Fitting an antibody to a Bacilli glutaredoxin family protein

A surface that mixes oily and charged side chains poses a chemical problem: a binder must cover the nonpolar groups while leaving the charges either paired or in water. The site considered here, on a glutaredoxin family protein from Bacilli, is such a surface, formed by helices and a neighboring strand. The binder is an antibody Fv. Structures and outcomes alike come from computation, not from an assay.

Target sequence: MKVLFYTKDHCSLCDDAMAFLYMLERDFHFDIEERDIYTNDTWLAEYQLRIPVVEVNGEQLDCEGMSYEALADLLKRAAHE

Starting design: VH: QVQLVQSGAEVKKPGASVKVSCKGSGYSNTLLLIHWVRQAPGQRLEWIGEILSINLEAKYNQKFKGRVTLTVDISASTAYMELSSLRSEDTAVYYCARQDLKTPLIPLDIWGQGTLVTVSS VL: DVVMTQSPLSLPVTPGEPASISCRSSQSLRSFRTEYLLNWYLQKPGQSPQLLIYGISNRFSGVPDRFSGSGSGTDFTLKISRVEAEDVGVYYCMQSRHVSFTFGQGTKVEIK

Predicted structure:
């Protein structure tokens, strides 16, 4: 599966989400596409107040819902698809 | 600097259980894995399992699944490994070790002093 | 399980001379961000294992620069540029990519 990760430099919550992905790669097989929101005006406009955002198969998990458990559940659902 | 302090040596008979403790710090507020690794005399290091401090989810080496239970008492900052149905080949030094997931590329960086478990009839 | 194979298993050395230890994995150790999760430990006599090198080539805090790691794919090497008496012990490669974590057989380094 492919994981989209909307992020920026100097973001401690983004660093936490990346730590979760390293843990979860032992349970799930995925490739990641990191998207620095400051390199694309559309991404910046949409995501600057929501990062980190993880998206798999069109389903998103943002900073308000980010936890290890929530991210694991997202990947479990995606692995069923 | 984090230290992991383990419980003392144990002598057990075949068929018994042993519970080794590993006292550290910061278990409740950090992304920590507590790992358990053993070393039988003259043998390589052998990973037993891990437990994630924030949700207490454990993973086990399948060789030990069904006989090993990992737990954490968060309020006491103490991890436990219980191994049941002991056999003579379980005689080993048992280590706890931590992995800080905030630096996820760094594996087991802090180790306990080890606990000798001797299983003899 | 991923099998980790070291060679040599015994390595007598003369102080001041270089030493080299090989490690091979039965599977790729590559993570999703292209890192390789291959690590080296030293267990000195009577002590717990201590981390030397992580992610192939990164020296852990306090590890002397005479220790270096290299490799790619499934083949990895630890080098000690000039062996010192304090370097004696058993060296293990370890993979942290796949559950369960697995160690090599160990390489006993001793002064001859």
């Amino acid at each position: 599966m492919k994981v989209l990760f909307y992020t920026k430099d100097h973001c401690s919550l983004c660093d936490d989400a990346m730590a979760f992905l390293y843990m979860l790669e032992r349970d799930f097989h995925f490739d990641i596409e990191e998207r620095d929101i400051y390199t694309n005006d559309t991404w910046l406009a949409e995501y600057q107040l929501r990062i980190p955002v993880v998206e798999v198969n069109g389903e998103q998990l943002d900073c308000e819902g980010m936890s290890y458990e929530a991210l694991a559940d997202l990947l479990k659902r995606a692995a069923h698809e | 600097q984090v230290q992991l302090v383990q419980s003392g040596a144990e002598v057990k008979k075949p068929g018994a259980s042993v519970k080794v403790s590993c006292k550290g710090s910061g278990y409740s507020n950090t992304l920590l894995l507590i790992h358990w690794v053993r070393q039988a005399p003259g043998q390589r290091l052998e990973w037993i399992g891990e437990i994630l401090s924030i949700n207490l989810e454990a993973k086990y080496n399948q060789k030990f699944k069904g006989r090993v239970t990992l737990t954490v008492d968060i309020s006491a900052s103490t991890a436990y490994m219980e191994l049941s149905s002991l056999r003579s080949e379980d005689t080993a030094v048992y280590y706890c070790a931590r992995q800080d997931l905030k630096t996820p590329l760094i594996p087991l960086d802090i180790w306990g002093q080890g606990t000798l478990v001797t299983v003899s009839s | 399980d991923v099998v980790m194979t070291q060679s040599p298993l015994s390595l007598p050395v003369t102080p001041g001379e270089p030493a080299s230890i090989s490690c091979r994995s039965s599977q790729s150790l590559r993570s999703f961000r292209t890192e390789y999760l291959l690590n080296w430990y030293l267990q000195k006599p009577g002590q717990s294992p201590q981390l030397l090198i992580y992610g192939i080539s990164n020296r852990f805090s306090g590890v002397p620069d005479r220790f270096s790691g290299s490799g790619s794919g499934t083949d990895f090497t630890l080098k000690i540029s000039r062996v010192e008496a304090e370097d004696v012990g058993v060296y293990y490669c370890m993979q942290s990519r796949h559950v369960s974590f697995t160690f090599g057989q160990g390489t006993k380094v001793e002064i001859k």

Binder residues are marked HC for the heavy chain or LC for the light chain, and unmarked residues belong to the target. Numbering is sequential along each chain and follows no antibody scheme.

At the start, HC leucines cover F20, Y22, M23 and Y68, while LC F32 and LC R33 reach across from helix to strand. Salt bridges join HC E50 to R26, HC K59 to D27, HC K102 to D16, LC R33 to E34 and LC R97 to E25. Each round mutates the best design so far, called the reference, and is compared with it.

Round 1 makes HC S53L and HC I54L, after which the complex is predicted to be more stable. In CDR-H2, HC L54 now rests against Y68, whereas the isoleucine has no lasting contact. HC position 53 stays off the target with either side chain. Leucine branches farther from the backbone than isoleucine and may meet the ring more easily, although neither mutation is tested alone. Both enter the reference.

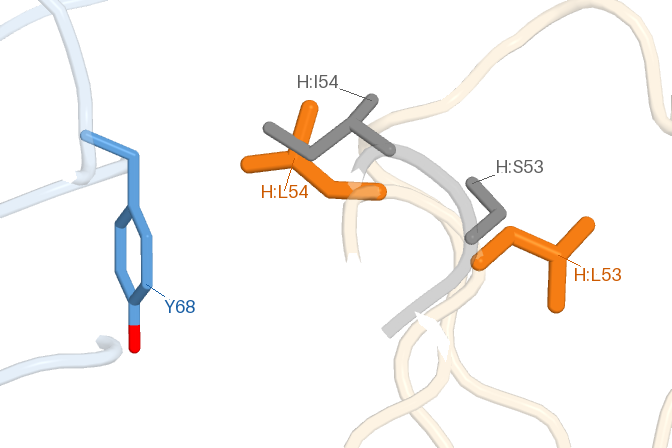
HC S53L and HC I54L near target Y68, with old side chains in gray, new ones in orange and the target in blue. Throughout, dashed lines are the polar contacts of just the one model drawn; the text counts only contacts that most of the models share.

Round 2 introduces LC R33D, and the computed consequence for complex formation is a loss. The CDR-L1 arginine lies along M18 and Y22 and pairs with E34, but aspartate only grazes M18 and E34. It is probably too short to cover that surface, and it brings a negative charge toward a glutamate. The reference keeps arginine.

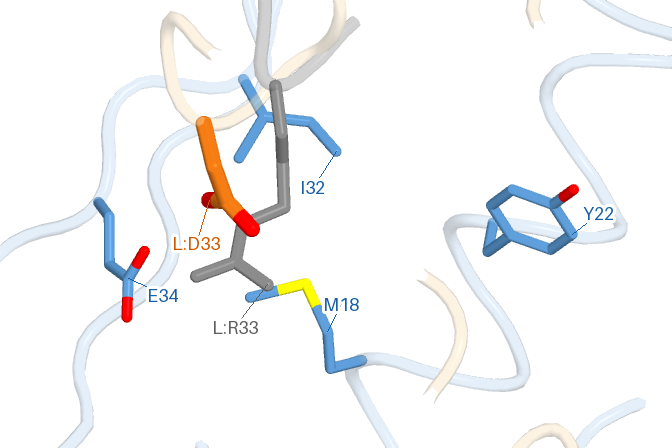
LC R33D with target M18, Y22, I32 and E34.

Round 3 combines HC L54Y with LC R33S, and the prediction, in short, is worse binding. The tyrosine keeps the contact with Y68 and also reaches F20. The serine touches Y22 and hydrogen bonds to it, but gives up M18 and the E34 salt bridge. Nearby, LC S31 gains a hydrogen bond to E25. These additions may not repay the loss of the long arginine, though the tyrosine could carry its own cost. Neither mutation is kept.

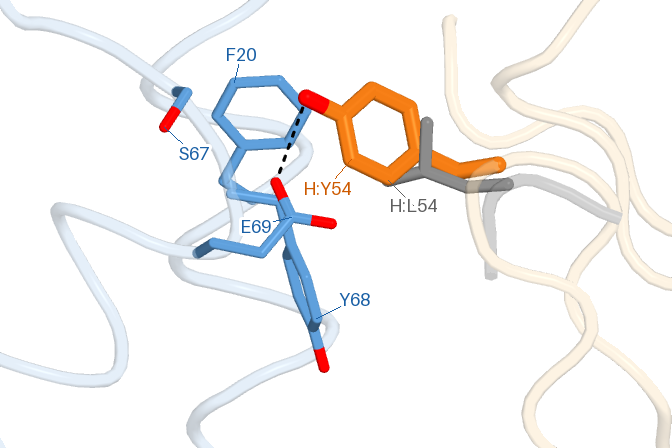
HC L54Y with target F20, S67, Y68 and E69.

Round 4 pairs HC N55K with LC R33M, and affinity is estimated to be far lower than that of the reference. Beforehand, HC N55 in CDR-H2 skims Y68 and E69, while LC R33 holds M18, Y22 and E34. The variant cannot be placed reliably on the target, so its contacts offer no explanation. The pair is discarded.

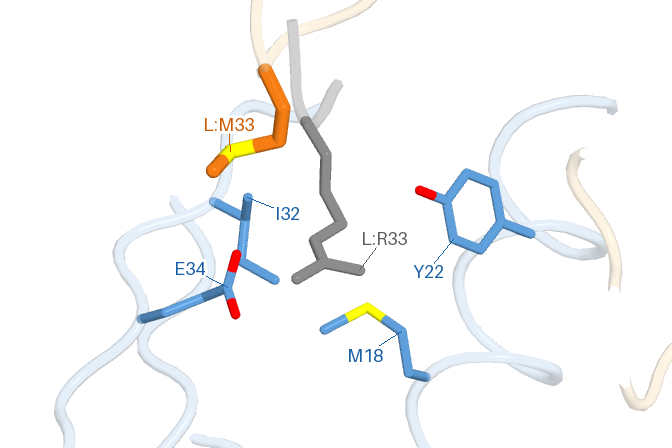
LC R33M, with the variant laid onto the earlier design's pose, beside target M18, Y22, I32 and E34.

In round 5, the variant with HC P104V and LC V99Q is modelled as engaging the target less strongly than the reference does. The CDR-H3 proline sits against Y22, a contact its replacement does not maintain. In CDR-L3, valine leans on R26, which glutamine merely brushes. Two compact nonpolar contacts fade together, and either could account for the decline. The reference stands.

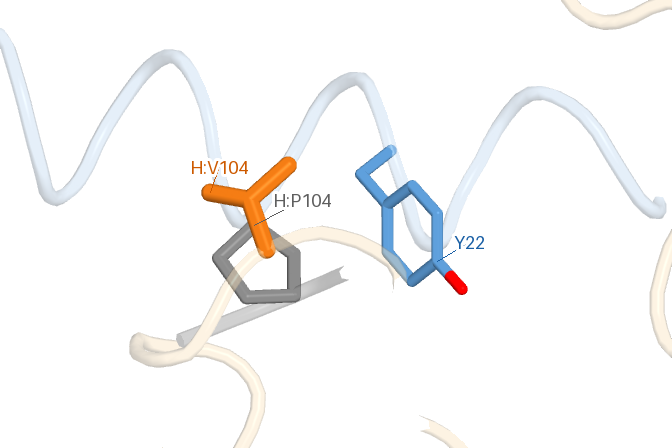
HC P104V beside target Y22.

Round 6 brings HC Q99T and LC F32V, which together are predicted to disfavor complex formation. LC F32 nestles among M18, L21, Y22, E25, F30 and I32, where helix meets strand. Valine preserves the backbone hydrogen bond to E25 and some packing, but no longer reaches M18 or L21. In CDR-H3, threonine loses only a glancing contact with R26. The underfilled pocket is the more evident suspect, and both mutations are dropped.

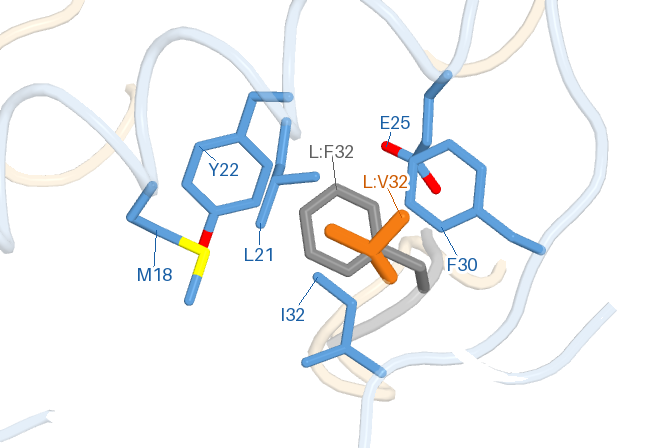
LC F32V among target M18, L21, Y22, E25, F30 and I32.

Following HC Q99L and LC F32H in round 7, the complex is expected to be far less stable. No trustworthy arrangement of the partners emerges, so the new contacts are unknown. Histidine is smaller and more polar than phenylalanine and may suit the largely nonpolar pocket poorly, but the leucine replacing glutamine near R26 could also contribute. Neither is retained.

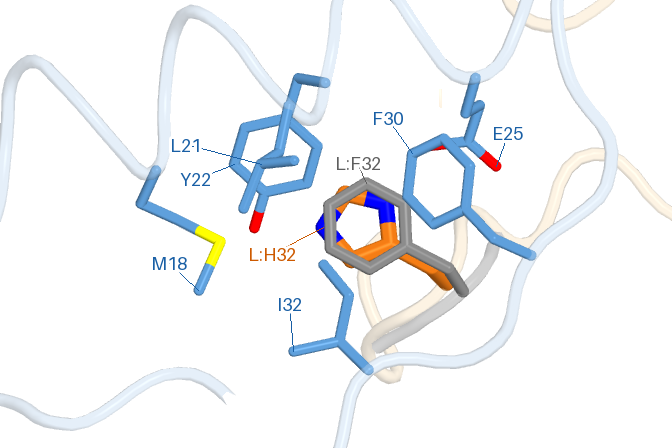
LC F32H with target M18, L21, Y22, E25, F30 and I32.

Round 8 tests LC R33W alone, with essentially no computed difference in complex formation. Tryptophan forfeits the E34 salt bridge but still covers M18 and Y22. Elsewhere, HC L31 gains A19, HC Q99 hydrogen bonds to Y22 and HC L101 settles against that ring, while HC L105 leaves Y22 and LC F101 leaves R26. Set beside aspartate, tryptophan suggests that the salt bridge can be spared when a large side chain preserves the packing and other contacts adjust. The reference is unchanged.

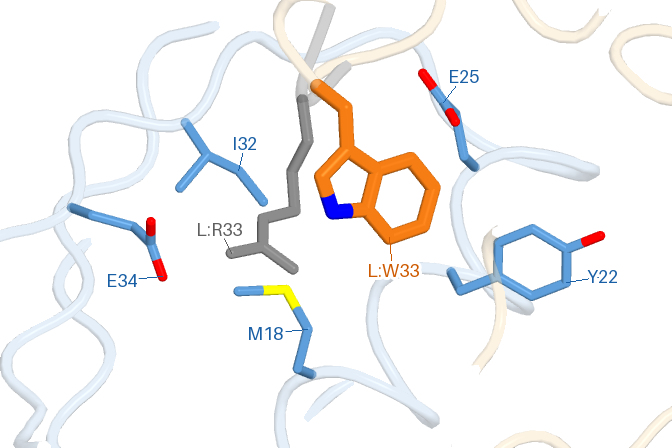
LC R33W with target M18, Y22, E25, I32 and E34.

For round 9, HC E50S with LC R33F, the forecast is much worse binding. Like tryptophan, phenylalanine covers M18 and Y22 without pairing with E34, and the surrounding contacts shift in much the same way. Serine, however, removes the salt bridge between HC E50 in CDR-H2 and R26. The comparison with round 8 points toward that missing charge pair, though it falls short of proof because the aromatic residues differ. The variant is set aside.

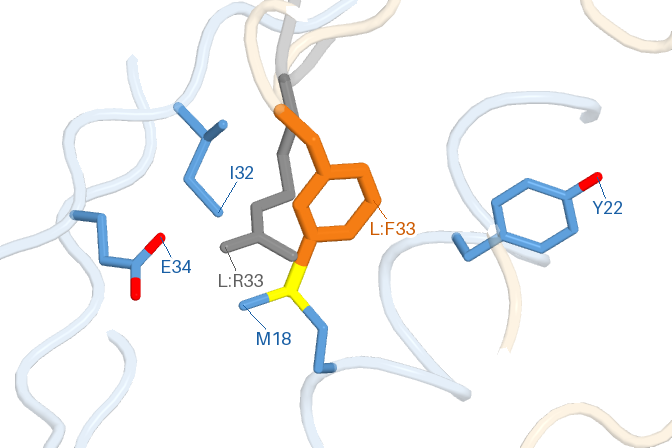
LC R33F with target M18, Y22, I32 and E34.

Round 10 makes LC F32V by itself, and the estimated affinity is lower than that of the reference. Valine again loses M18 and L21. It retains the hydrogen bond to E25 and adds one between its own backbone and that of I32, but these apparently cannot replace the reach of the ring. This single mutation shows that valine has a cost independent of its round 6 partner. Phenylalanine stays.

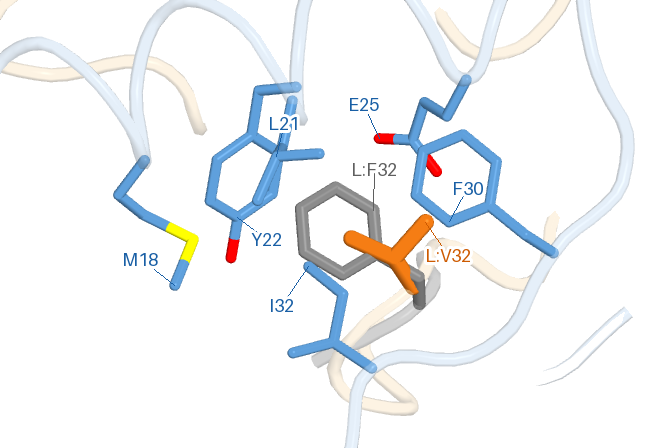
LC F32V beside target M18, L21, Y22, E25, F30 and I32.

In round 11, the LC E35F variant is predicted to engage the target far less strongly than the reference. The CDR-L1 glutamate accepts a hydrogen bond from Y22. Phenylalanine cannot do so and scarcely meets the tyrosine, and LC R33 loses its packing there too. An aromatic target residue thus need not favor an aromatic neighbor: this position seems to serve the tyrosine's hydroxyl group. Glutamate is retained.

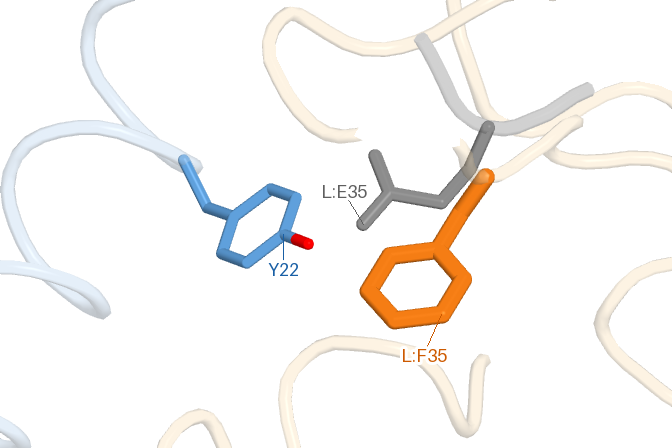
LC E35F beside target Y22.

Round 12 joins HC L31I to HC Q99E, and in the modelling the pair seems to disfavor complex formation. In CDR-H1, isoleucine keeps F20 and adds D16, while the glutamate turns a faint contact with R26 into a salt bridge. HC K102 also gains D15 and LC S31 hydrogen bonds to E25, but HC L54 comes away from Y68. The contacts do not readily explain the result. The lost packing, or the cost of removing water from another charge, may outweigh the additions. Neither mutation goes forward.

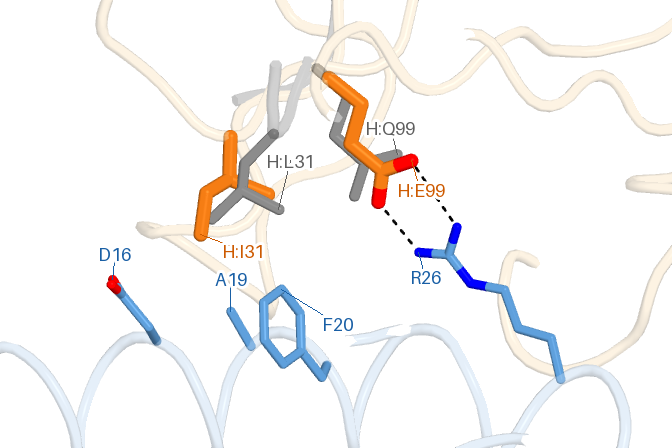
HC L31I and HC Q99E with target D16, A19, F20 and R26.

After LC V99E in round 13, the computed complex is about equally stable. Valine's packing against R26 disappears, and the new carboxylate lies near the like charge of D27. LC S31 gains a hydrogen bond to E25, which may compensate, and a flexible glutamate may also be screened by water. The reference keeps valine.

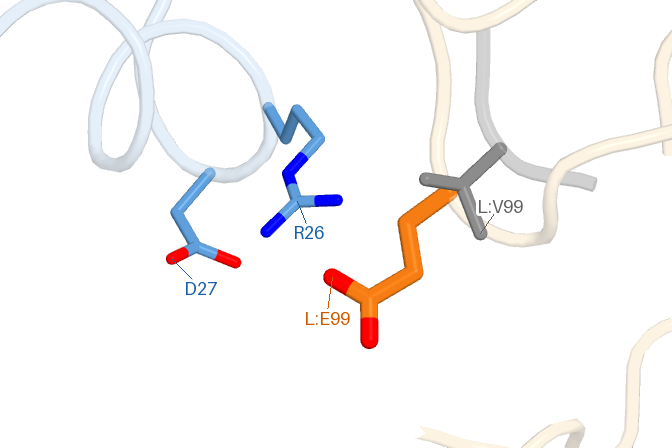
LC V99E near target R26 and D27.

Round 14 introduces LC S100P, and the predicted consequence for complex formation is a gain. Neither serine nor proline makes persistent contact with the target from this CDR-L3 position. Around R26, HC E50 adds packing to its salt bridge while LC F101 withdraws. Proline restricts backbone motion and may hold the loop in a useful shape, though the contacts alone do not establish this. LC P100 joins the reference.

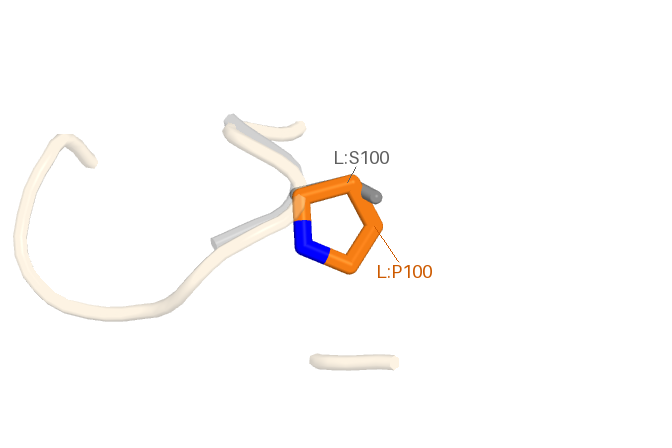
LC S100P, with no target residue close enough to be drawn.

Round 15 combines HC L31Y and HC K102F, and the expectation is worse binding. HC L31 touches D16 and F20 in the current reference, whereas tyrosine keeps only F20. In CDR-H3, phenylalanine lies against D16 and F20 but cannot reproduce lysine's salt bridge to D16. HC L54 gains E69 and HC L101 gains F20 and Y68, while HC K59 loses its packing with R26. Covering an aspartate while removing its charge partner is a plausible cost, although the mutations are not separated. Both are rejected.

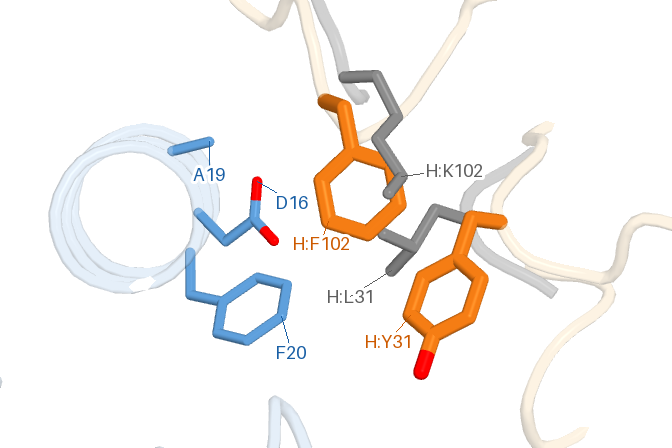
HC L31Y and HC K102F, with the old binder laid onto the new pose, near target D16, A19 and F20.

Round 16 makes HC P107V and LC I56A, and affinity is estimated to be higher than that of the reference. These positions, in CDR-H3 and CDR-L2 respectively, have no sustained target contact before or after. Elsewhere in CDR-H3, HC L101 gains A19 and HC L105 releases Y22. The benefit is presumably indirect, perhaps through a resettling of that loop, and cannot be assigned to either mutation. Both are carried forward.

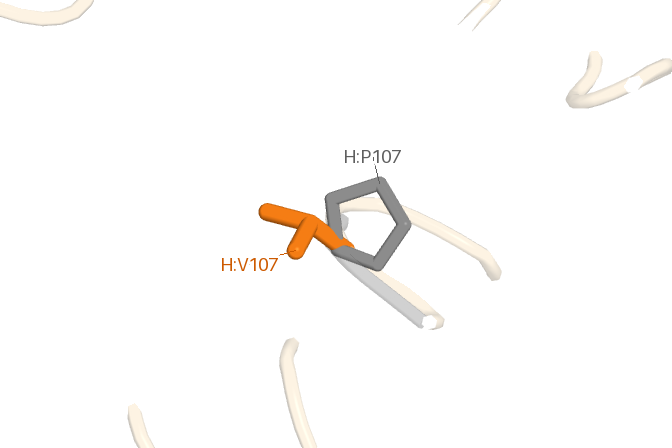
HC P107V, with no target residue near enough to appear.

In round 17, the variant with HC E57P and LC F32W is modelled as engaging the target far less strongly than the reference. Tryptophan keeps the backbone hydrogen bond to E25 and reaches E34, but loses L21 and F30, as though too large to sit where phenylalanine does. The CDR-H2 proline gives up a light touch on Y68. HC L56 takes over Y68 from HC L54, LC F101 replaces HC E50 in packing against R26, and HC L31 loses A19. A poorly seated ring, a distorted loop or both may be responsible. The reference stands.

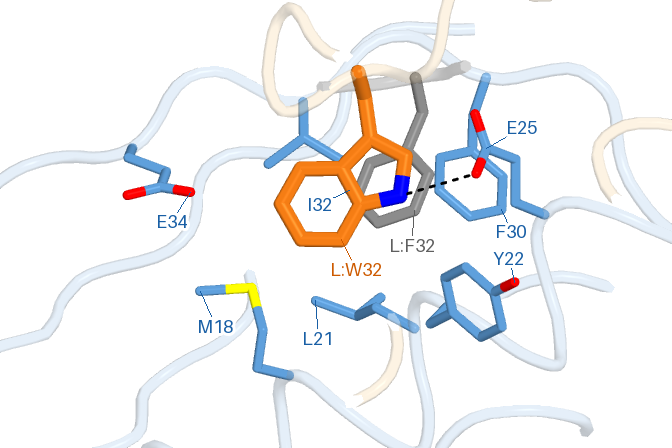
LC F32W among target M18, L21, Y22, E25, F30, I32 and E34.

The best design of the series is the round 16 reference, which carries HC S53L, HC I54L, HC P107V, LC I56A and LC S100P. It is predicted to bind far better than the starting design, and its interface is modelled with confidence.

Final design: VH: QVQLVQSGAEVKKPGASVKVSCKGSGYSNTLLLIHWVRQAPGQRLEWIGEILLLNLEAKYNQKFKGRVTLTVDISASTAYMELSSLRSEDTAVYYCARQDLKTPLIVLDIWGQGTLVTVSS VL: DVVMTQSPLSLPVTPGEPASISCRSSQSLRSFRTEYLLNWYLQKPGQSPQLLIYGASNRFSGVPDRFSGSGSGTDFTLKISRVEAEDVGVYYCMQSRHVPFTFGQGTKVEIK

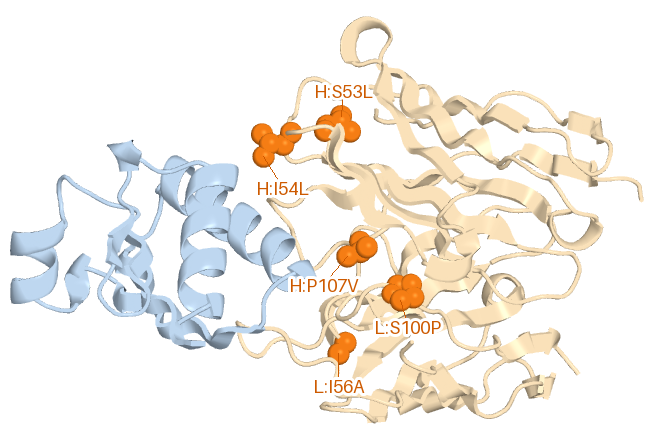
The whole final complex, with the target in pale blue, the binder in pale orange and side chains that differ from the start as orange spheres.

For this target, the predictions favor a closely fitted CDR-L1. LC position 32 does best with phenylalanine filling the pocket that includes M18, L21 and F30. Valine falls short, and histidine and tryptophan appear only in pairs that fare badly. LC position 33 suits a large side chain over M18 and Y22, with arginine and tryptophan about equal, while LC position 35 favors glutamate as a hydrogen bond acceptor for Y22.

Around that loop, the favored design pairs HC E50 with R26 and HC K102 with D16, and keeps the untested salt bridges of HC K59 and LC R97. Leucines at HC positions 31, 33, 52, 54 and 101 cover A19, F20, M23 and Y68, and HC P104 rests on Y22. Loop positions off the interface also count, as LC P100 shows. The predictions argue against shrinking the large CDR-L1 side chains, putting aspartate near E34, or replacing the partners of the target's polar groups with oily rings. Extra contacts alone are no reason to expect tighter binding.